Engineer: This site on the TrfB transcriptional repressor protein domain-containing protein from Ralstonia pseudosolanacearum mixes greasy and aromatic side chains with charged ones. How does a minibinder cover the former while accommodating the latter?

The target sequence is MRENAGLGAPFGDKSREIAYLVIVEGYQQTVAASKHKVTRQWVHQVVKRYIEAFADLEGAGLWVTQSFELPNTLVKPLTTFLQKIKGQKNLNKIDAAVDGVIQALSAQSKRLK

The starting binder is SPSEAERARREYRAFIGVNRDLLVEFFRRRGLDPDRMFAKLDREPEALMRAYRRGELKEFLERLQ

The two are predicted to dock like this:
Amino acid sequence: MRENAGLGAPFGDKSREIAYLVIVEGYQQTVAASKHKVTRQWVHQVVKRYIEAFADLEGAGLWVTQSFELPNTLVKPLTTFLQKIKGQKNLNKIDAAVDGVIQALSAQSKRLK
Amino acid sequence: SPSEAERARREYRAFIGVNRDLLVEFFRRRGLDPDRMFAKLDREPEALMRAYRRGELKEFLERLQ
């Protein structure tokens, strides 16, 4: 007897269950695909959406608005840098660039003593 | 390092923001109170994020009790 092929749970419910199996329970994507009778590519896109949403929300949490007095020669280079990292979606590139700036600031701060 | 702790807390908040319902489901399936479990997670955000990056999230959550 064939099951009713209605579209089943709403997209959010199936996607949530697949994401749960892979992200929290640690199932391989092929196993999650088999359990839900969908393609591996479909599971990959579901998990990717959760990972990208996490990366986007993490990026949004990086930014603080504050006022600073700066030497006038730093304004343009700093503004240019900040605009570029705001446009960057690769969090690894952002982290590397920010770490490089932090290290340079720390090094120069030490030399001024 | 303060910048590492800040980064870990930021990662944690983002992770919870996206995956809260998945973690609630994990706790409910095991008869655990989600509010108590999130209170425990909030105390050590770096531990959760380390477990996630290592692919050990399930084992970590099972030990949380």
């Amino acid at each position: 007897m064939r099951e009713n092929a209605g579209l089943g749970a709403p997209f959010g419910d199936k996607s949530r269950e697949i994401a749960y199996l892979v992200i929290v329970e640690g199932y391989q994507q092929t196993v999650a695909a088999s359990k839900h009778k969908v393609t591996r590519q479909w599971v990959h896109q579901v998990v990717k959406r959760y990972i990208e949403a996490f990366a986007d929300l993490e990026g949004a949490g990086l930014w603080v608005t504050q006022s600073f007095e700066l030497p006038n020669t730093l304004v343009k280079p700093l503004t240019t840098f900040l605009q570029k990292i705001k446009g960057q979606k690769n969090l690894n590139k952002i982290d590397a660039a920010v770490d490089g700036v932090i290290q340079a600031l720390s090094a120069q701060s030490k030399r001024l003593k | 390092s303060p910048s590492e702790a800040e980064r870990a807390r930021r990662e944690y908040r983002a992770f919870i923001g996206v995956n809260r319902d998945l973690l609630v489901e994990f706790f409910r399936r095991r008869g655990l109170d989600p509010d108590r479990m999130f209170a425990k997670l909030d105390r050590e955000p770096e531990a959760l994020m380390r477990a996630y990056r290592r692919g050990e999230l399930k084992e970590f959550l099972e030990r949380l009790q």

Analyst: Every structure and binding outcome here is computed rather than measured. Each variant changes the incumbent, the best binder so far, and is compared with it.

Engineer: Take Ala14 to Gln, Val18 to Thr, Glu25 to Gly and Leu57 to Glu.

Analyst: Ala14 and Val18 lie against target Phe54, Glu25 meets target Tyr20, and Leu57 grazes target Ile23 and Val24. The variant is predicted to weaken binding greatly, with no reliable placement. Polar groups probably suit these greasy contacts poorly, and glycine may loosen the first helix.

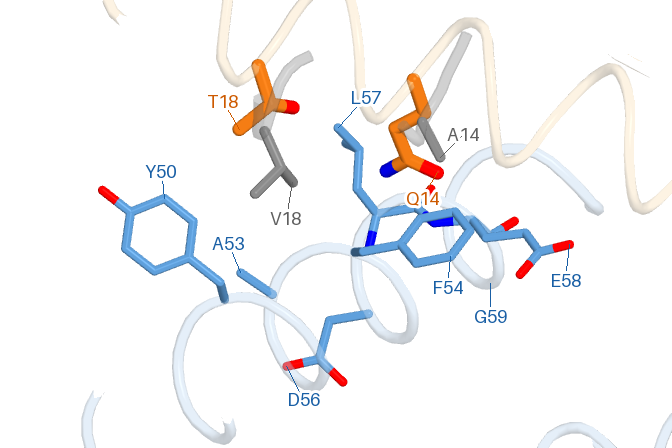
Val18 to Thr and Ala14 to Gln near target Phe54 and Leu57, with old side chains gray, new ones orange and target residues blue. The close-ups each come from a single predicted structure, whose polar contacts are dashed; some don't hold up in repeat predictions, and the text doesn't count them.

Engineer: Leu22 to Lys with Leu57 to Asp?

Analyst: Leu22 nestles among target Arg16, Ala19, Tyr20, Val24 and Tyr50; Leu57 skims target Val24. Expect a much weaker binder, whose position is uncertain. Burying charges here is probably costly.

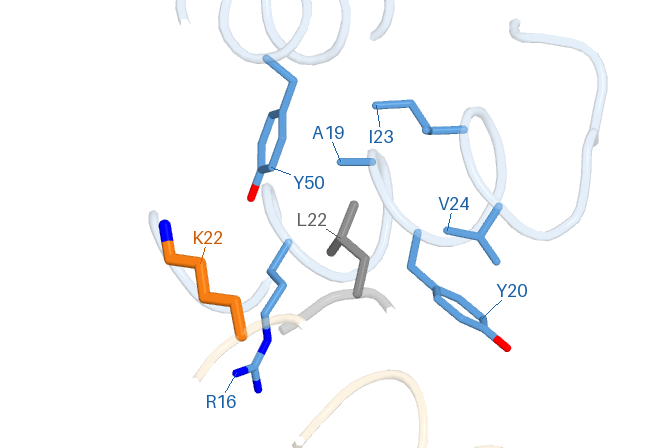
Leu22 to Lys near target Tyr20 and Tyr50.

Engineer: Ala14 to Arg and Phe26 to Tyr?

Analyst: Ala14 faces target Phe54, Leu57 and Glu58; Phe26 covers target Tyr20, Val24 and Glu25. Predicted binding weakens sharply, and no dependable arrangement emerges. Arginine may not fit, or the added hydroxyl may lack a partner.

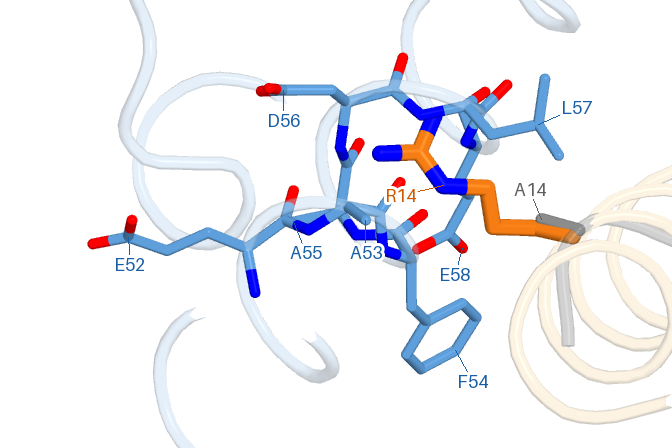
Ala14 to Arg near target Phe54 and Glu58.

Engineer: Arg7 to Lys and Leu57 to Ile?

Analyst: Arg7 forms a salt bridge with target Asp99, while Leu57 brushes target Ile23 and Val24. This is expected to be a weaker binder. Ile57 rests against target Val24, whose backbone gains a hydrogen bond with binder Lys58, but Lys7 only grazes target Leu91 and Asn92. The lost salt bridge may outweigh those gains.

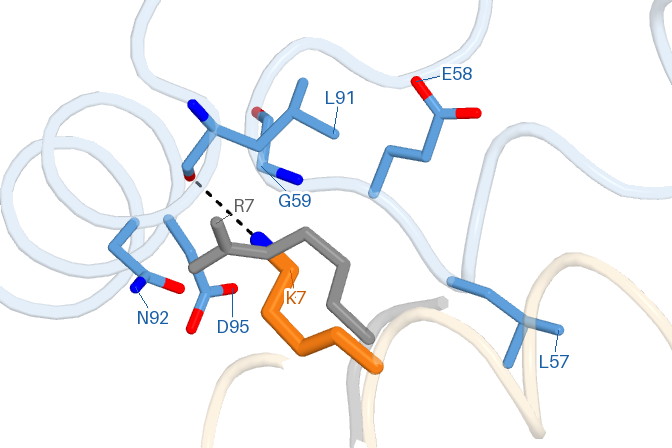
Arg7 to Lys near target Leu91, Asn92 and Asp95.

Engineer: Arg7 to Ser and Arg30 to Lys?

Analyst: These arginines pair with target Asp99 and Glu25, respectively. The changes are predicted to weaken binding severely, leaving the complex unresolved. Serine has no charge and lysine offers fewer hydrogen bonds, so both pairings may suffer.

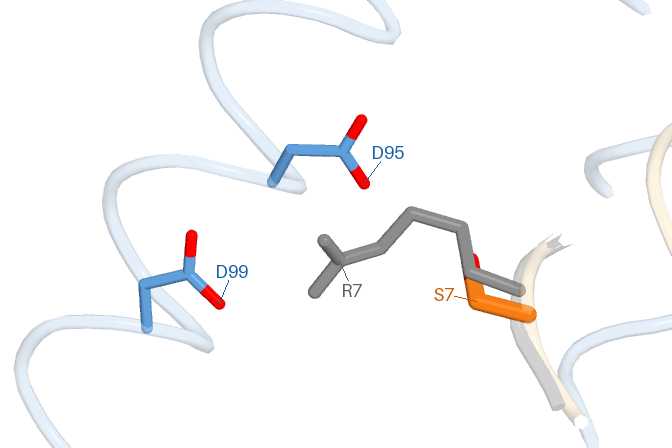
Arg7 to Ser near target Asp95 and Asp99.

Engineer: Phe15 to Tyr and Leu57 to Gln?

Analyst: Phe15 contacts target Phe54, and Leu57 borders target Val24. A far weaker binder is expected, without a trustworthy docking. Both changes add polarity beside hydrophobic surface, a plausible cost.

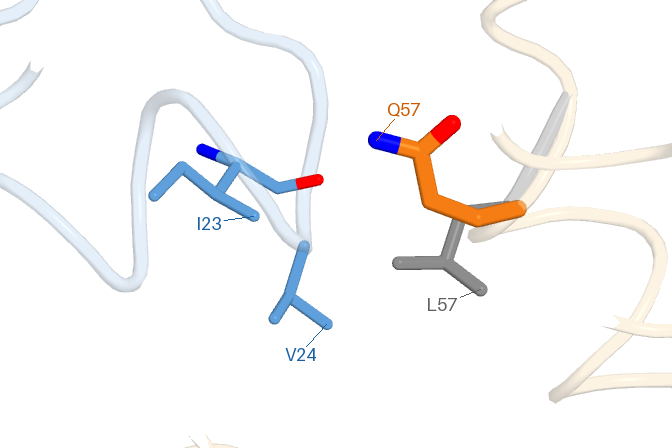
Leu57 to Gln near target Ile23 and Val24.

Engineer: Arg13 to Lys and Ile16 to Leu?

Analyst: Both sit in the first helix without lasting target contact. The pair is predicted to strengthen binding, and this variant becomes the incumbent. Neither new residue engages the target, though binder Ser3 gains a hydrogen bond to target Asp99. Leucine favors helices more than isoleucine does, but the contacts leave the gain largely unexplained.

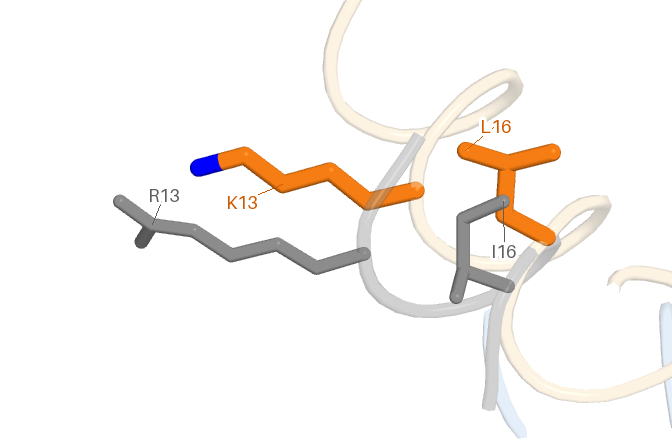
Arg13 to Lys and Ile16 to Leu, with no target residue close enough to draw.

Engineer: Ser3 to Arg, Arg10 to Phe, Val18 to Ile and Leu22 to Phe?

Analyst: Ser3 has that hydrogen bond, Arg10 now pairs with target Asp95, and Val18 and Leu22 both touch target Tyr50. Binding is predicted to weaken greatly, with no credible pose. Lost polar contacts or combined bulk could be responsible.

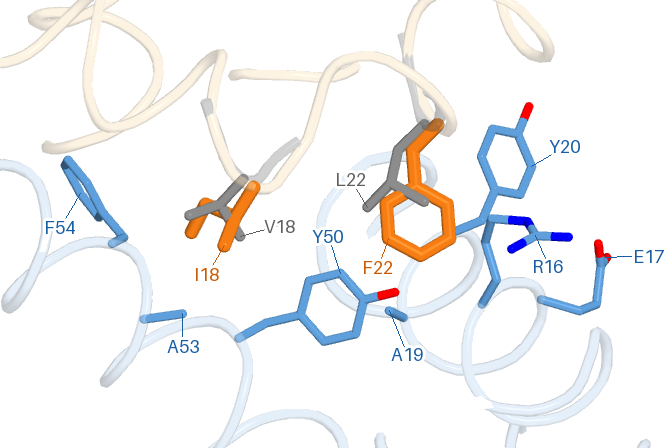
Leu22 to Phe and Val18 to Ile near target Tyr20, Tyr50 and Phe54.

Engineer: Arg7 to Asn, Val18 to Met, Leu23 to Trp and Arg29 to Phe?

Analyst: Arg7 bridges target Asp95 and Asp99, and Arg29 pairs with target Glu17. Val18 meets target Ala53, and Leu23 target Val24. The expected result is a much weaker binder that cannot be placed reliably. Removing both positive charges while enlarging hydrophobic residues probably spoils the match.

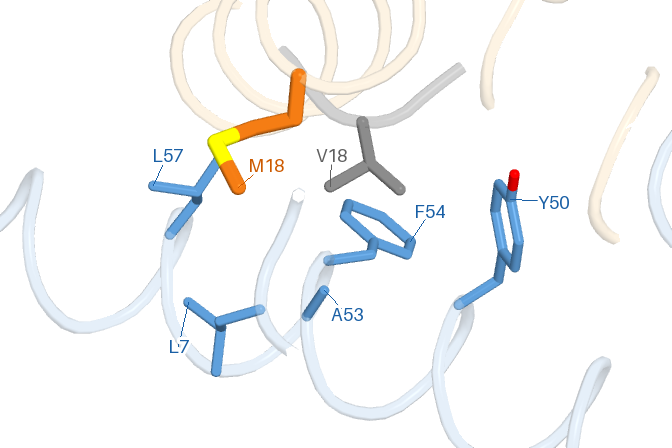
Val18 to Met near target Tyr50, Ala53 and Phe54.

Engineer: Glu11 to Gln, Phe15 to Leu, Leu22 to Met and Leu23 to Ala?

Analyst: Glu11 and Phe15 touch target Phe54, with Glu11 also near the like-charged target Glu58. Both leucines contact target Val24. These changes are predicted to weaken binding substantially, and the geometry is uncertain. Thinner hydrophobic coverage may outweigh any relief from repulsion.

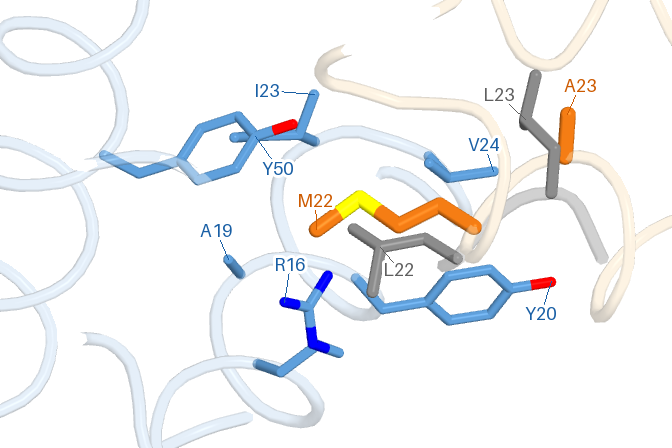
Leu22 to Met and Leu23 to Ala near target Tyr20 and Val24.

Engineer: Ser1 to Met and Leu22 to Phe?

Analyst: Ser1, at the chain's tip, has no persistent contact; Leu22 occupies the patch around target Tyr20. This is expected to be a far weaker binder. Met1 stays unengaged, while Phe22 keeps leucine's partners and adds target Phe11. The binder shifts: Asp21 gains target Arg16, Arg10 trades target Asp95 and Leu62 for Glu58, and Ser3 loses its hydrogen bond. The larger ring may displace the helix in this setting.

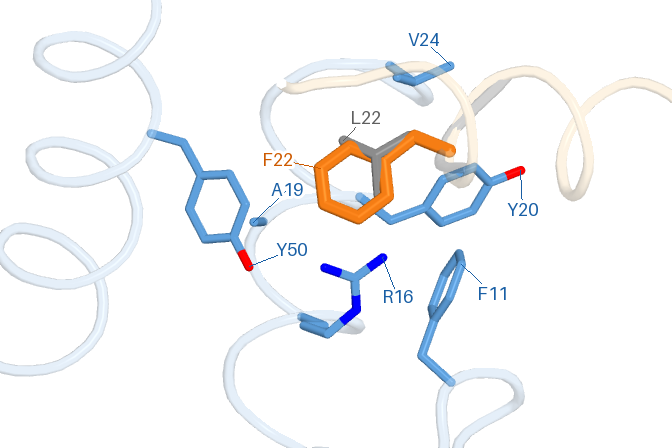
Leu22 to Phe near target Phe11, Tyr20 and Tyr50.

Engineer: Leu22 to Phe with Lys58 to Trp?

Analyst: Leu22 lies in that same patch, and Lys58, in the fourth helix, pairs with target Glu25. Predicted binding again weakens sharply, with no convincing complex. Tryptophan forfeits the salt bridge, and the added bulk may disturb the fit.

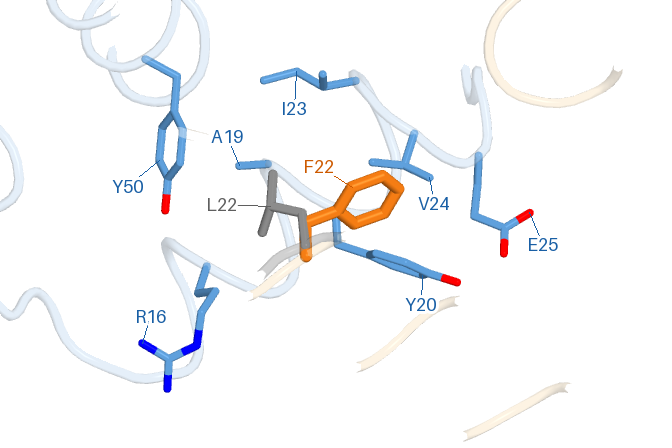
Leu22 to Phe near target Tyr20, Val24 and Glu25.

Engineer: Leu22 to Glu and Leu23 to Phe?

Analyst: Both leucines touch target Val24. Expect a much weaker binder, lacking a settled position. Glutamate would probably shed water among mostly nonpolar neighbors, and Phe23 may crowd them.

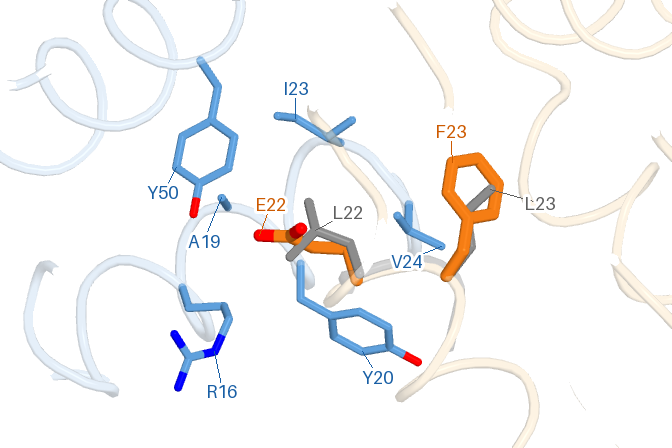
Leu22 to Glu and Leu23 to Phe near target Tyr20 and Val24.

Engineer: Ser1 to Met, Arg10 to Ile, Asn19 to Phe and Leu22 to Phe?

Analyst: Ser1 is free, Arg10 meets target Leu62 and Asp95, Asn19 grazes target Ile23 and Tyr50, and Leu22 sits by target Tyr20. This variant is predicted to strengthen binding and becomes the incumbent, keeping Lys13 and Leu16.

Met1 reaches target Val98, and Ile10 lies against target Gly61. Phe19 covers target Ile23, Tyr50 and Phe54, while Phe22 meets target Ala19, Tyr20, Val24 and Tyr50. Binder Asp21 pairs with target Arg16, though Ser3's hydrogen bond and some contacts of Val18 and Leu23 disappear. Met1 and Phe22 alone were predicted to weaken binding, so Ile10, Phe19 or both make the difference. Phe19's ring filling hydrophobic surface that asparagine hardly reached is a plausible explanation.

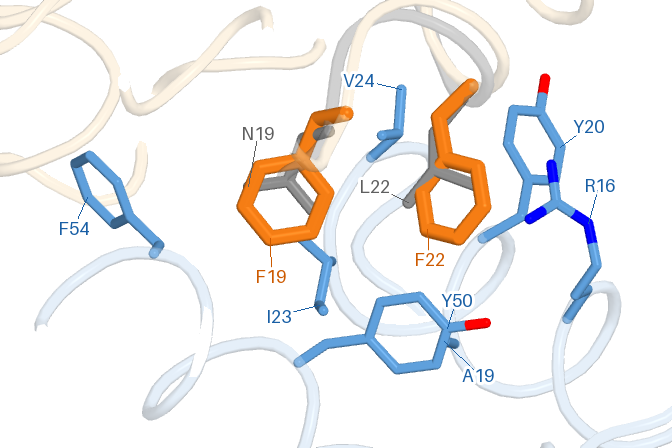
Leu22 to Phe and Asn19 to Phe near target Ile23, Tyr50 and Phe54.

Engineer: Glu11 to Asn, Val18 to Met, Asp21 to Arg and Met49 to Arg?

Analyst: Asp21 pairs with target Arg16, and the others touch target Phe54. A far weaker binder is expected, with no dependable pose. Arg21 would face a like charge, and Arg49 would bring charge to a hydrophobic contact.

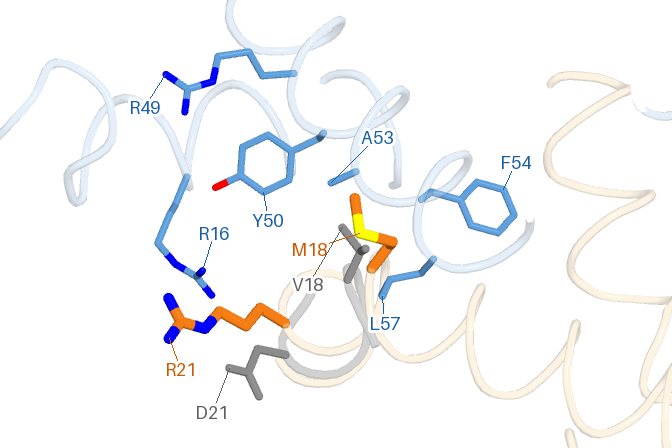
Val18 to Met and Asp21 to Arg near target Arg16 and Phe54.

Engineer: Ala14 to Arg, Phe19 to Asp, Phe26 to Tyr and Lys58 to Trp?

Analyst: Ala14 and Phe19 adjoin target Phe54; Phe26 and Lys58 touch target Glu25. The set is predicted to weaken binding greatly, leaving the placement unclear. Charges beside target Phe54 are a likely cause, though none is isolated.

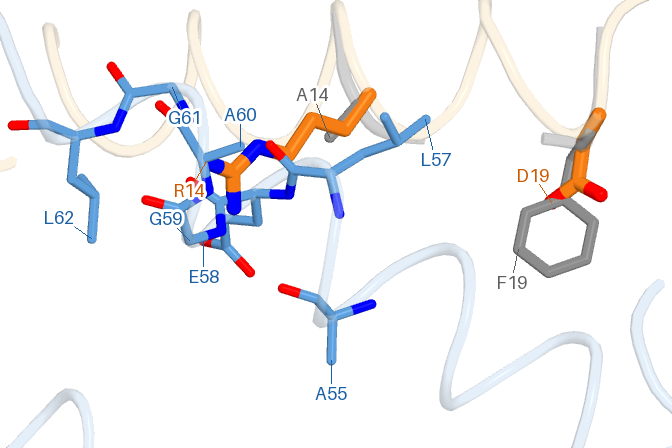
Phe19 to Asp and Ala14 to Arg, shown with target Leu57, Glu58 and Leu62.

Engineer: Which design comes out best?

Analyst: The incumbent with Met1, Ile10, Lys13, Leu16, Phe19 and Phe22, expected to be a far stronger binder than the start, with a confidently modelled interface.

Its sequence is MPSEAERARIEYKAFLGVFRDFLVEFFRRRGLDPDRMFAKLDREPEALMRAYRRGELKEFLERLQ

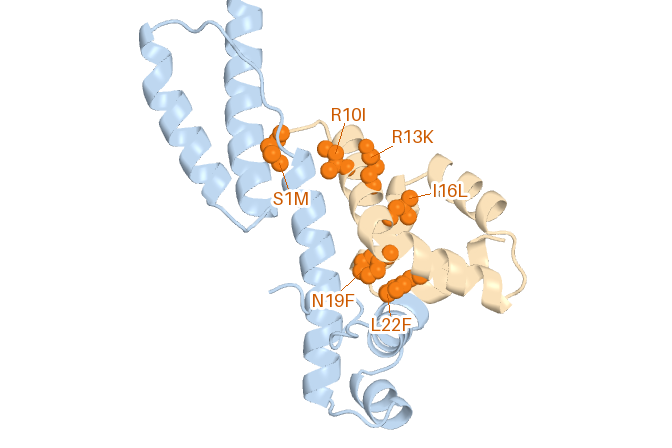
The whole final complex, with the target pale blue, the binder pale orange and side chains differing from the start as orange spheres.

Engineer: What does this target want from a binder?

Analyst: The predictions favor a hydrophobic face along the first helix. Small Ala14 and Val18, with Phe15 and Met49, surround target Phe54. Aromatic Phe19, Phe22 and Phe26 cover the stretch around target Tyr20, Ile23, Val24 and Tyr50, although Phe22 is favored only alongside Ile10 and Phe19. Around that face, they favor complementary charges: binder Arg7, Asp21, Arg29 and Arg30 opposite target Asp95, Arg16, Glu17 and Glu25, respectively.

They disfavor charged or polar replacements at binder positions 14, 18, 19, 22 and 57, extra bulk at 14 and 18, and replacing Arg7, Arg29 or Arg30. Because changes always come in groups, these preferences remain inferences for any single position.